Substitutions in a nanobody against an archaeal ribosomal protein

The target is a ribosomal L7Ae/L30e/S12e/Gadd45 family protein from a Candidatus Woesearchaeota archaeon.

Target sequence: MSLDKLKQILKDKNKLTLGADETVKKIKQGKVQTIFIAKDCKPLTRDTLLSYKKKGDLEIFELDINSAEIGILCKKQFLISVLSC

Starting nanobody, numbered sequentially along the chain: QVQLQESGGGLVQAGGSLRLSCAASERLSSLRVMGWFRQGPGKEREFAAAIFMIIDETYYADSVKGRFTISRDNDKNTVYLQMNSLKPDDTAVYYCAASKEAPLGWYDFGNSEYYWGQGTQVTVSS

Computed backbone of the complex, before any changes:
């Protein structure tokens, strides 16, 4: 389900923000609606992102794939633990 | 505990094609990655191609890109390697490999724990 949603976003060529730091910056600007978190995301990073969740403001999906698999899916040569749009 | 059986190897002329099969003793959905390594005469075993089961993505060594295609049939618990435009340098024993763990890093297939098949010989004559 959540992986299917990520794949659809990639197919539609929607712009994705890569990484936790840039995602947090955009959350503070009100520019984030959806977050995907890797299975192996560090607990501190995961908990920080979850702390920004508000009723109806953010959708947060915790994926059953790790950061290496996300990197491959996004066709990047680095690990990706957080994606947002 | 995962058993892998390769088939489809043989002798082929340069420019020809072969299709390798690897049947797994478990459902492919219980595996994270399956793929092919090869070992040519006097060479070290090298990565050739992989398919990542959950994300449904493929990845190829530069030496085989554009000529080899990895695919799967979940109903038959089988992964295939279609090898086209074969060259004498492709002569090798081809090993099927599988892992229940995601790779630890980008393109780091050599450091992952794998279950291995016994290998199938591919010989490409000039």
């Amino acid at each position: 389900m959540s992986l299917d949603k990520l794949k659809q976003i990639l197919k539609d060529k929607n712009k994705l923000t890569l990484g936790a730091d840039e995602t947090v910056k955009k959350i503070k600007q009100g520019k984030v609606q959806t977050i995907f978190i890797a299975k192996d995301c560090k607990p501190l990073t995961r908990d920080t992102l979850l702390s920004y969740k508000k009723k109806g403001d953010l959708e947060i999906f915790e994926l059953d794939i790790n950061s290496a698999e996300i990197g491959i899916l996004c066709k990047k040569q680095f690990l990706i633990s957080v994606l947002s749009c | 505990q995962v058993q892998l059986q390769e088939s489809g190897g043989g002798l082929v002329q340069a420019g020809g094609s072969l299709r390798l099969s690897c049947a797994a003793s478990e459902r492919l959905s219980s595996l994270r990655v399956m793929g092919w390594f090869r070992q040519g005469p006097g060479k070290e075993r090298e990565f050739a191609a992989a398919i990542f089961m959950i994300i449904d993505e493929t990845y190829y060594a530069d030496s085989v890109k554009g000529r080899f295609t990895i695919s799967r049939d979940n109903d038959k618990n089988t992964v295939y390697l279609q090898m086209n435009s074969l060259k004498p340098d492709d002569t090798a024993v081809y090993y099927c490999a599988a892992s229940k763990e995601a790779p630890l890093g980008w393109y780091d297939f050599g450091n992952s724990e794998y279950y291995w098949g016994q290998g199938t010989q591919v010989t490409v004559s000039s």

Every structure and binding outcome here is computed rather than measured.

The nanobody's I54, in CDR2, packs against target I65. What does I54→R do?

Prediction: The rank is essentially unchanged, and the starting design remains the parent. Arginine trades that packing for a hydrogen bond to the backbone of target D64, a bond the nanobody's R32 loses. The gains and losses may simply cancel.

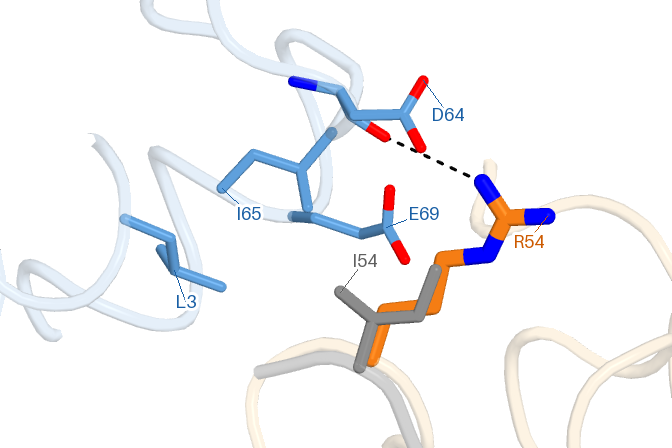
I54→R near target L3, D64, I65 and E69, with the old side chain gray, the new one orange and target residues blue. The close-ups each come from a single predicted structure, whose polar contacts are dashed; the text goes by what most predictions agree on, which may be fewer bonds.

D56 in CDR2 grazes target K7, while F109 in CDR3 has no steady partner. How does D56→E/F109→P fare?

Prediction: The pair brings a large predicted gain and becomes the parent. E56 forms a salt bridge with K7, plausibly because glutamate reaches one carbon farther. P109 makes no lasting contact, but nearby the nanobody's E101 now pairs with target K39 and its A102 backbone bonds to target N66. Either substitution could contribute.

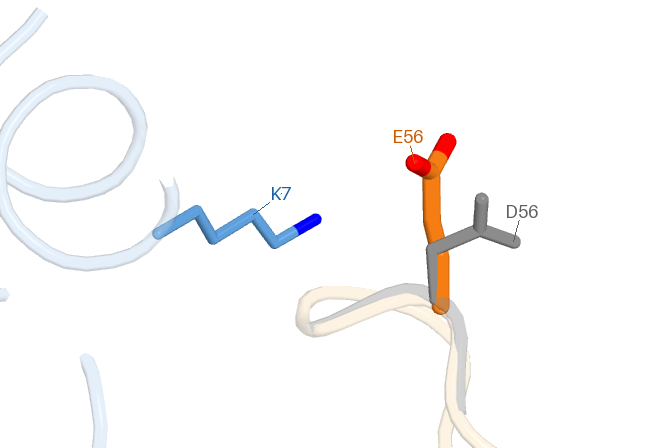
D56→E beside target K7.

Y59 in CDR2 rests on target I72 and hydrogen-bonds to target Q77; M53 (CDR2) and S99 (CDR3) have no consistent target contact. What follows from M53→L/Y59→F/S99→A?

Prediction: This design ranks better, and all three substitutions carry forward. F59 keeps the I72 packing without the hydroxyl, so the Q77 bond appears dispensable. L53 and A99 still have no partner, and the contacts do not reveal which change helps.

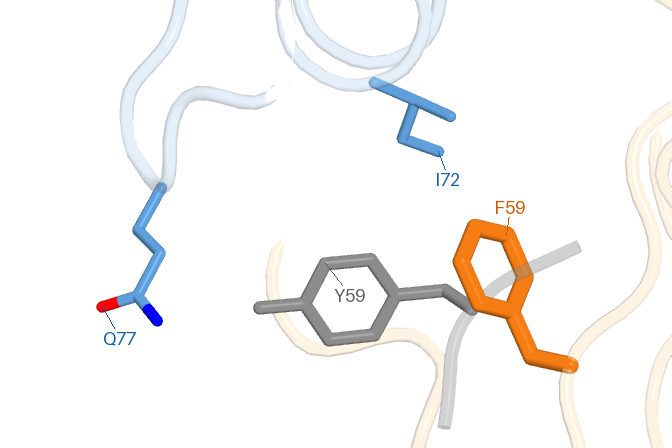
Y59→F with target I72 and Q77.

In CDR3, E101 pairs with target K39 but lies near the like-charged target E69. A102 packs on E69 and bonds through its backbone to target N66, and P103 brushes target A68. What about E101→T/A102→H/P103→M?

Prediction: It ranks far worse, with no reliable binding pose. Losing the charge, crowding alanine's space or loosening the proline-stiffened loop could each be responsible.

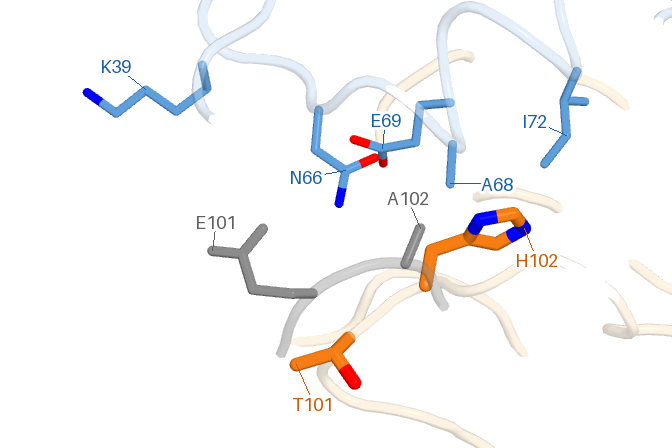
A102→H and E101→T among target K39, N66, A68, E69 and I72.

R32 in CDR1 forms a salt bridge with target D64 and packs on target E69, close to the positive target K39 that the nanobody's E101 engages. Which way does R32→K/E101→Y move the design?

Prediction: The predicted effect is strongly negative. K32 pairs with E69 instead of D64, and Y101 only skims target N66. The loss of both original salt bridges is a likely cause.

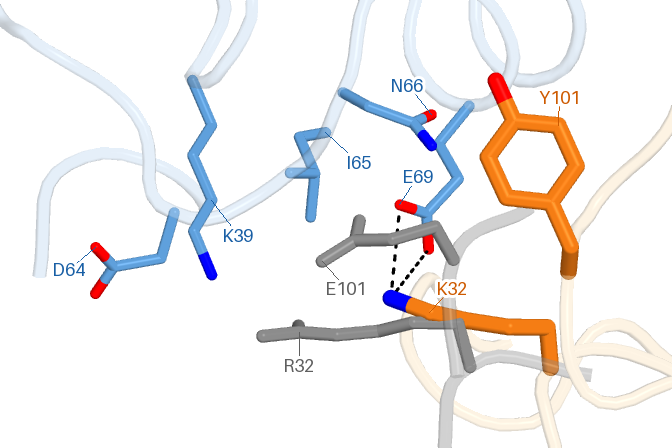
R32→K and E101→Y with target K39, D64, I65, N66 and E69.

Within CDR2, I54 lies on target I65, and E57 and F59 both lie on target I72. What is the effect of I54→V/E57→F/F59→Y?

Prediction: The combination is predicted to diminish binding, so the parent stays. F57 and Y59 both keep I72, whereas V54 barely reaches I65. The shorter valine is a suspect, though it is not tested alone.

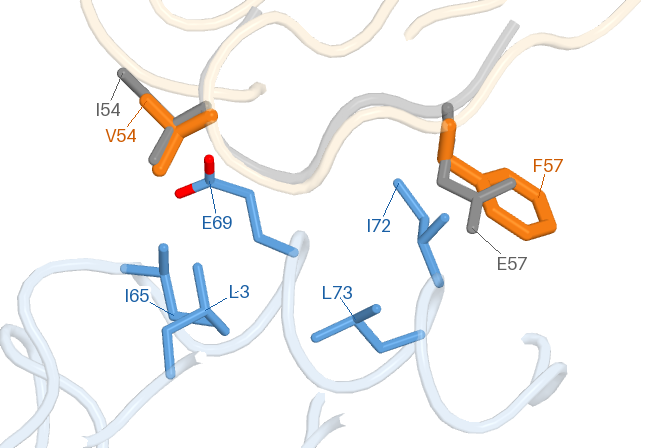
I54→V and E57→F near target L3, I65, E69, I72 and L73.

Recall that the nanobody's R32 engages target D64 and E69, and its E57 leans on target I72. How does R32→Y/E57→Q compare?

Prediction: A large predicted loss follows, and the nanobody cannot be placed with confidence. Tyrosine offers the two acidic residues no positive charge, which may matter more than the milder change at 57.

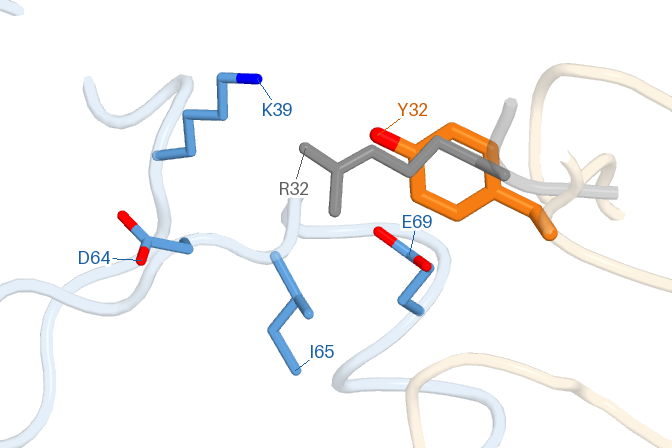
R32→Y with target K39, D64, I65 and E69.

What happens with R32→K alone, at that same position against target D64 and E69?

Prediction: It ranks worse than the parent. K32 hydrogen-bonds to the D64 backbone but loses the salt bridge and the E69 packing, suggesting that arginine's reach and broad tip count as well as its charge. The loss is milder than with R32→K/E101→Y, so replacing E101 probably has its own cost.

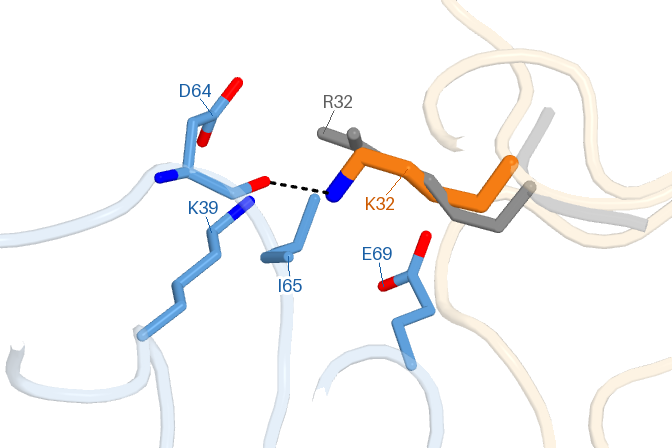
R32→K beside target K39, D64, I65 and E69.

F52 in CDR2 contacts target I72. I55, in the same loop, packs against target I65, E69, I72 and L73, with a backbone bond to target K7. L104 in CDR3 meets target L79. Where does F52→W/I55→L/L104→I land?

Prediction: These changes are predicted to destabilize the complex greatly. All three keep their partners, and W52 adds target E69, but the nanobody's E56 loses K7 and its R32 switches from D64 to E69. Altered hydrophobic shapes may shift the loops enough to disturb their neighbors.

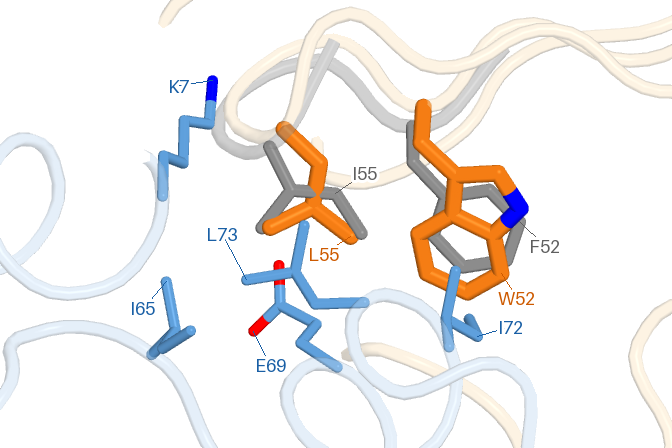
I55→L and F52→W with target K7, I65, E69, I72 and L73.

Take I55 again, amid target I65, E69, I72 and L73, together with E57 on target I72 and L104 on target L79. What does I55→Y/E57→L/L104→F give?

Prediction: The design ranks far worse, and its pose is uncertain. An aromatic ring may be too bulky at 55 or 104, although the three effects cannot be separated.

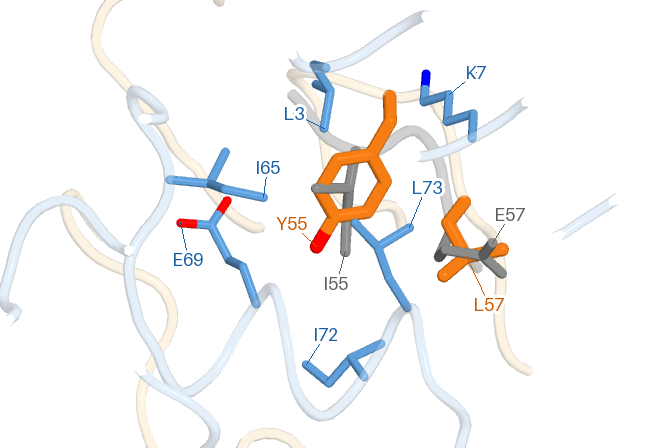
I55→Y and E57→L among target L3, K7, I65, E69, I72 and L73.

The ring of the nanobody's F52 sits against target I72. How does F52→L perform?

Prediction: Binding is predicted to diminish sharply, with no trustworthy complex emerging. Leucine is still hydrophobic, so the size and flat face of phenylalanine probably matter.

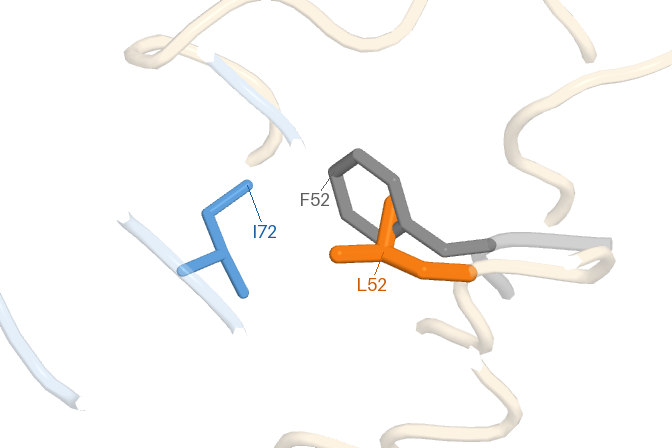
F52→L next to target I72.

The nanobody's R32 pairs with target D64 while lying near target K39 and E69, and its E56 pairs with target K7. What comes of R32→E/E56→H?

Prediction: The result is a large predicted loss, without a dependable pose. Glutamate might suit K39, but it would likely be repelled by D64 and E69. Histidine also removes the negative charge facing K7.

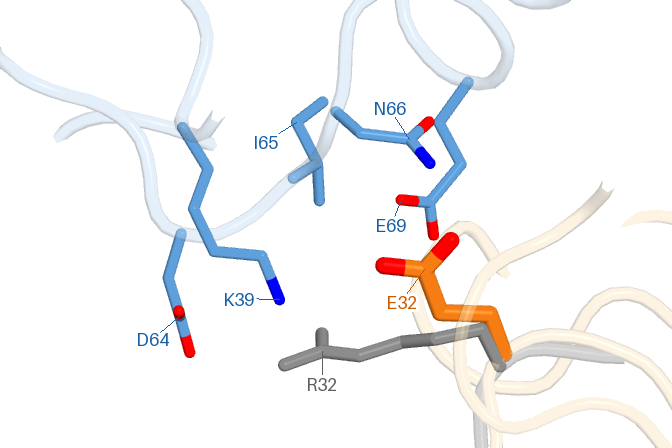
R32→E, laid onto the parent's pose, with target K39, D64, I65, N66 and E69.

I55 covers the target's hydrophobic I65, I72 and L73, alongside target E69. What does I55→D do?

Prediction: It ranks far worse, and no convincing arrangement is found. Aspartate would bring a charge into a greasy patch beside another acid, which is probably costly on both counts.

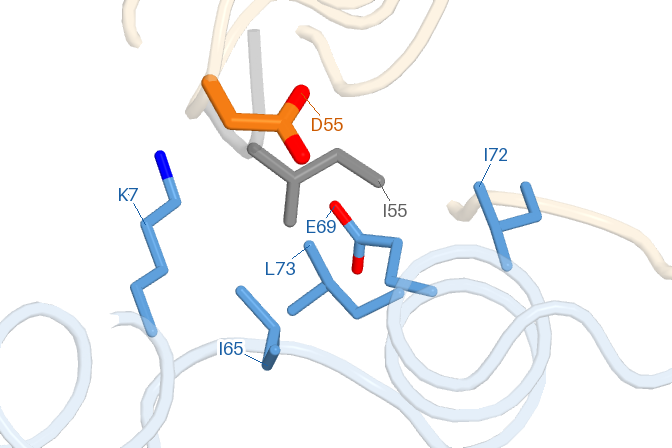
I55→D, laid onto the parent's pose, with target K7, I65, E69, I72 and L73.

E56 makes the salt bridge to target K7. What is the outcome of the reversion E56→D?

Prediction: The predicted effect is negative. D56 has the same charge yet hardly touches K7, which points to reach as the difference. This step also supports giving D56→E some credit for the earlier gain.

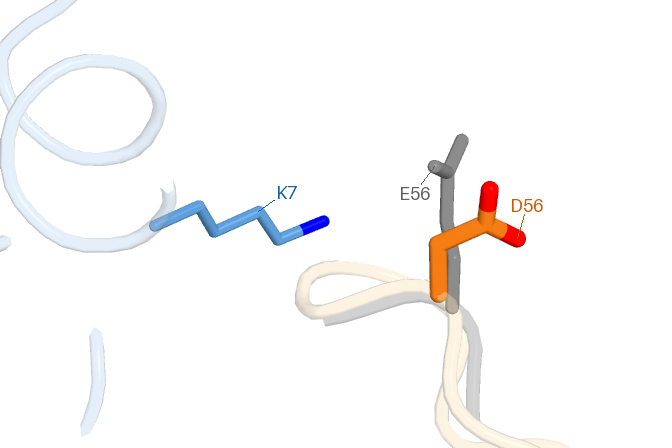
E56→D beside target K7.

Return to I55 and its packing on target I65, E69, I72 and L73. How does I55→T rank?

Prediction: It ranks far worse, leaving the pose unresolved. Threonine is branched like isoleucine and uncharged, but smaller and polar. Together with aspartate, it suggests that this site needs enough hydrocarbon to cover the patch.

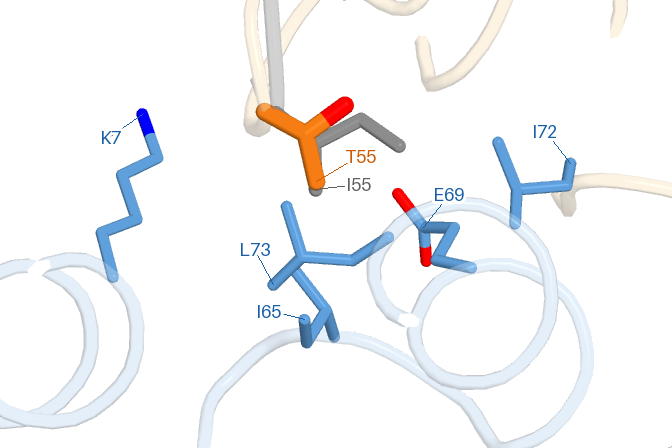
I55→T with target K7, I65, E69, I72 and L73.

W106 in CDR3 makes glancing contact with target I72. What follows from W106→I?

Prediction: The substitution is predicted to destabilize the complex severely. I106 has no steady partner, and the nanobody's R32 loses its packing on target E69. These small contact changes hardly explain the drop; tryptophan may support the shape of CDR3.

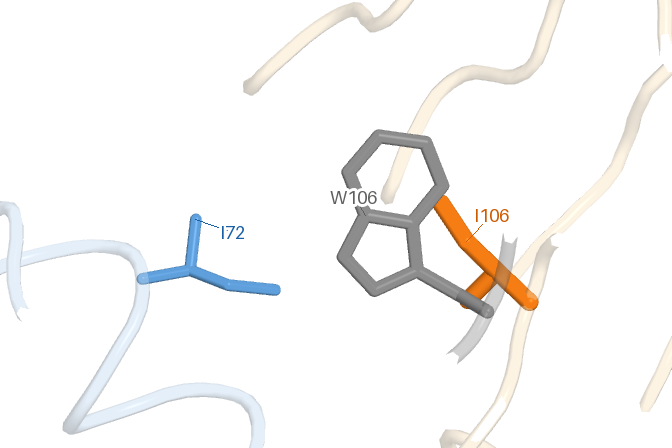
W106→I near target I72.

The nanobody's I54 still packs against target I65. What about I54→S?

Prediction: Serine brings a large predicted loss. It only grazes target L3, K7, I65 and E69, so, like valine, it seems too short to cover I65.

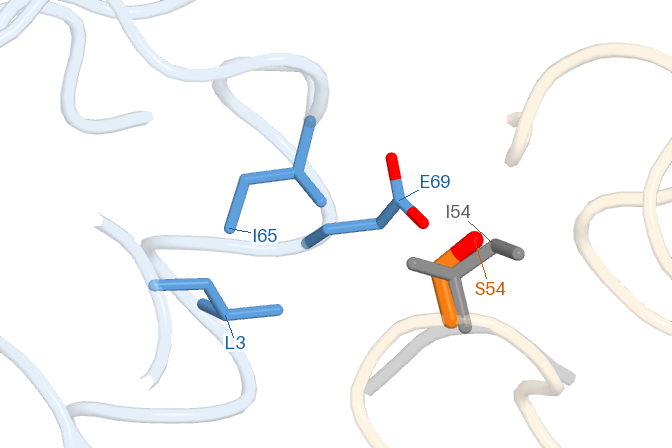
I54→S near target L3, I65 and E69.

With R32 against target D64 and E69, and F59 against target I72, how does R32→D/F59→Y fare?

Prediction: The pair ranks far worse and yields no credible pose. Tyrosine at 59 is compatible with binding in earlier models, so the likelier cause is an aspartate facing two target acids.

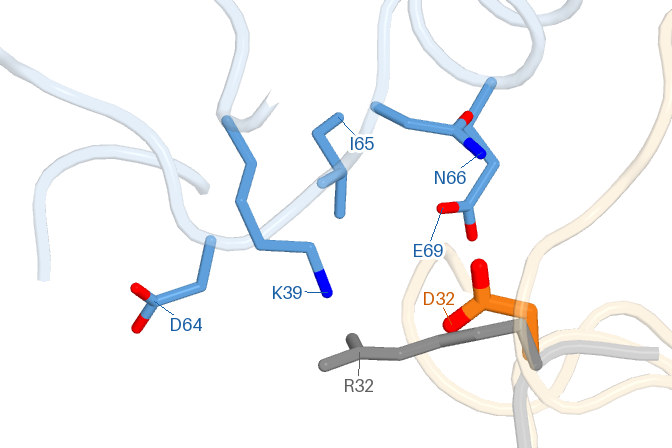
R32→D with target K39, D64, I65, N66 and E69.

The current parent differs from the start at five positions, with I54 still on target I65. What does I54→R do in this setting?

Prediction: It is predicted to boost binding, and it is kept. This time R54 packs on target L3 and I65 and forms a salt bridge with target D64, while the nanobody's R32 moves its salt bridge to target E69. Each acid now has its own arginine, and I65 stays covered, which plausibly explains the gain. The same substitution is neutral in the starting design, so its value depends on its surroundings.

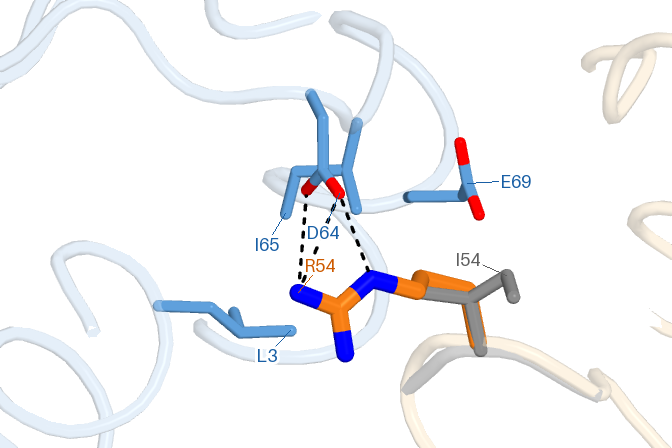
I54→R with target L3, D64, I65 and E69.

The best design carries M53→L/I54→R/D56→E/Y59→F/S99→A/F109→P. It ranks far better than the start and has a confidently predicted interface.

Final sequence: QVQLQESGGGLVQAGGSLRLSCAASERLSSLRVMGWFRQGPGKEREFAAAIFLRIEETFYADSVKGRFTISRDNDKNTVYLQMNSLKPDDTAVYYCAAAKEAPLGWYDPGNSEYYWGQGTQVTVSS

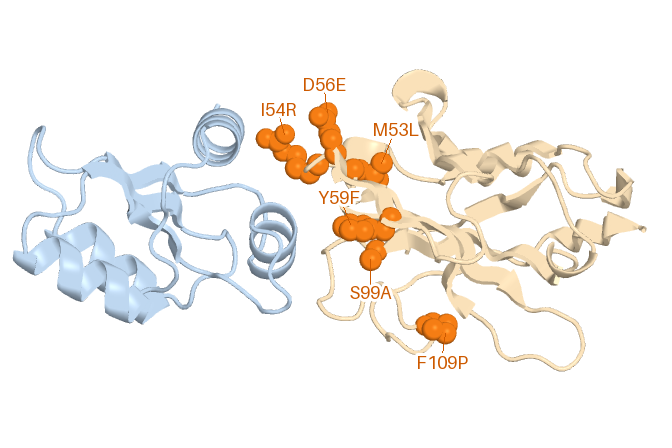
The whole final complex, with the target pale blue, the nanobody pale orange and side chains that differ from the start as orange spheres.

What, then, does this target want from a binder? The predictions favor a closely fitted hydrophobic core over target I65 and the helical I72 and L73, supplied mainly by CDR2. Isoleucine suits nanobody position 55 and phenylalanine suits 52, with F59 also on I72 and L104 on target L79.

Around that core, they favor long side chains of complementary charge: arginines at 32 and 54 for target E69 and D64, and glutamates at 56 and 101 for target K7 and K39. They also favor keeping W106 despite its slight contact, and more tentatively the small A102 by target N66. They disfavor small polar residues at 54 or 55, leucine at 52, acids at 32, and substitutions at 32 or 56 that keep the charge but shorten the reach.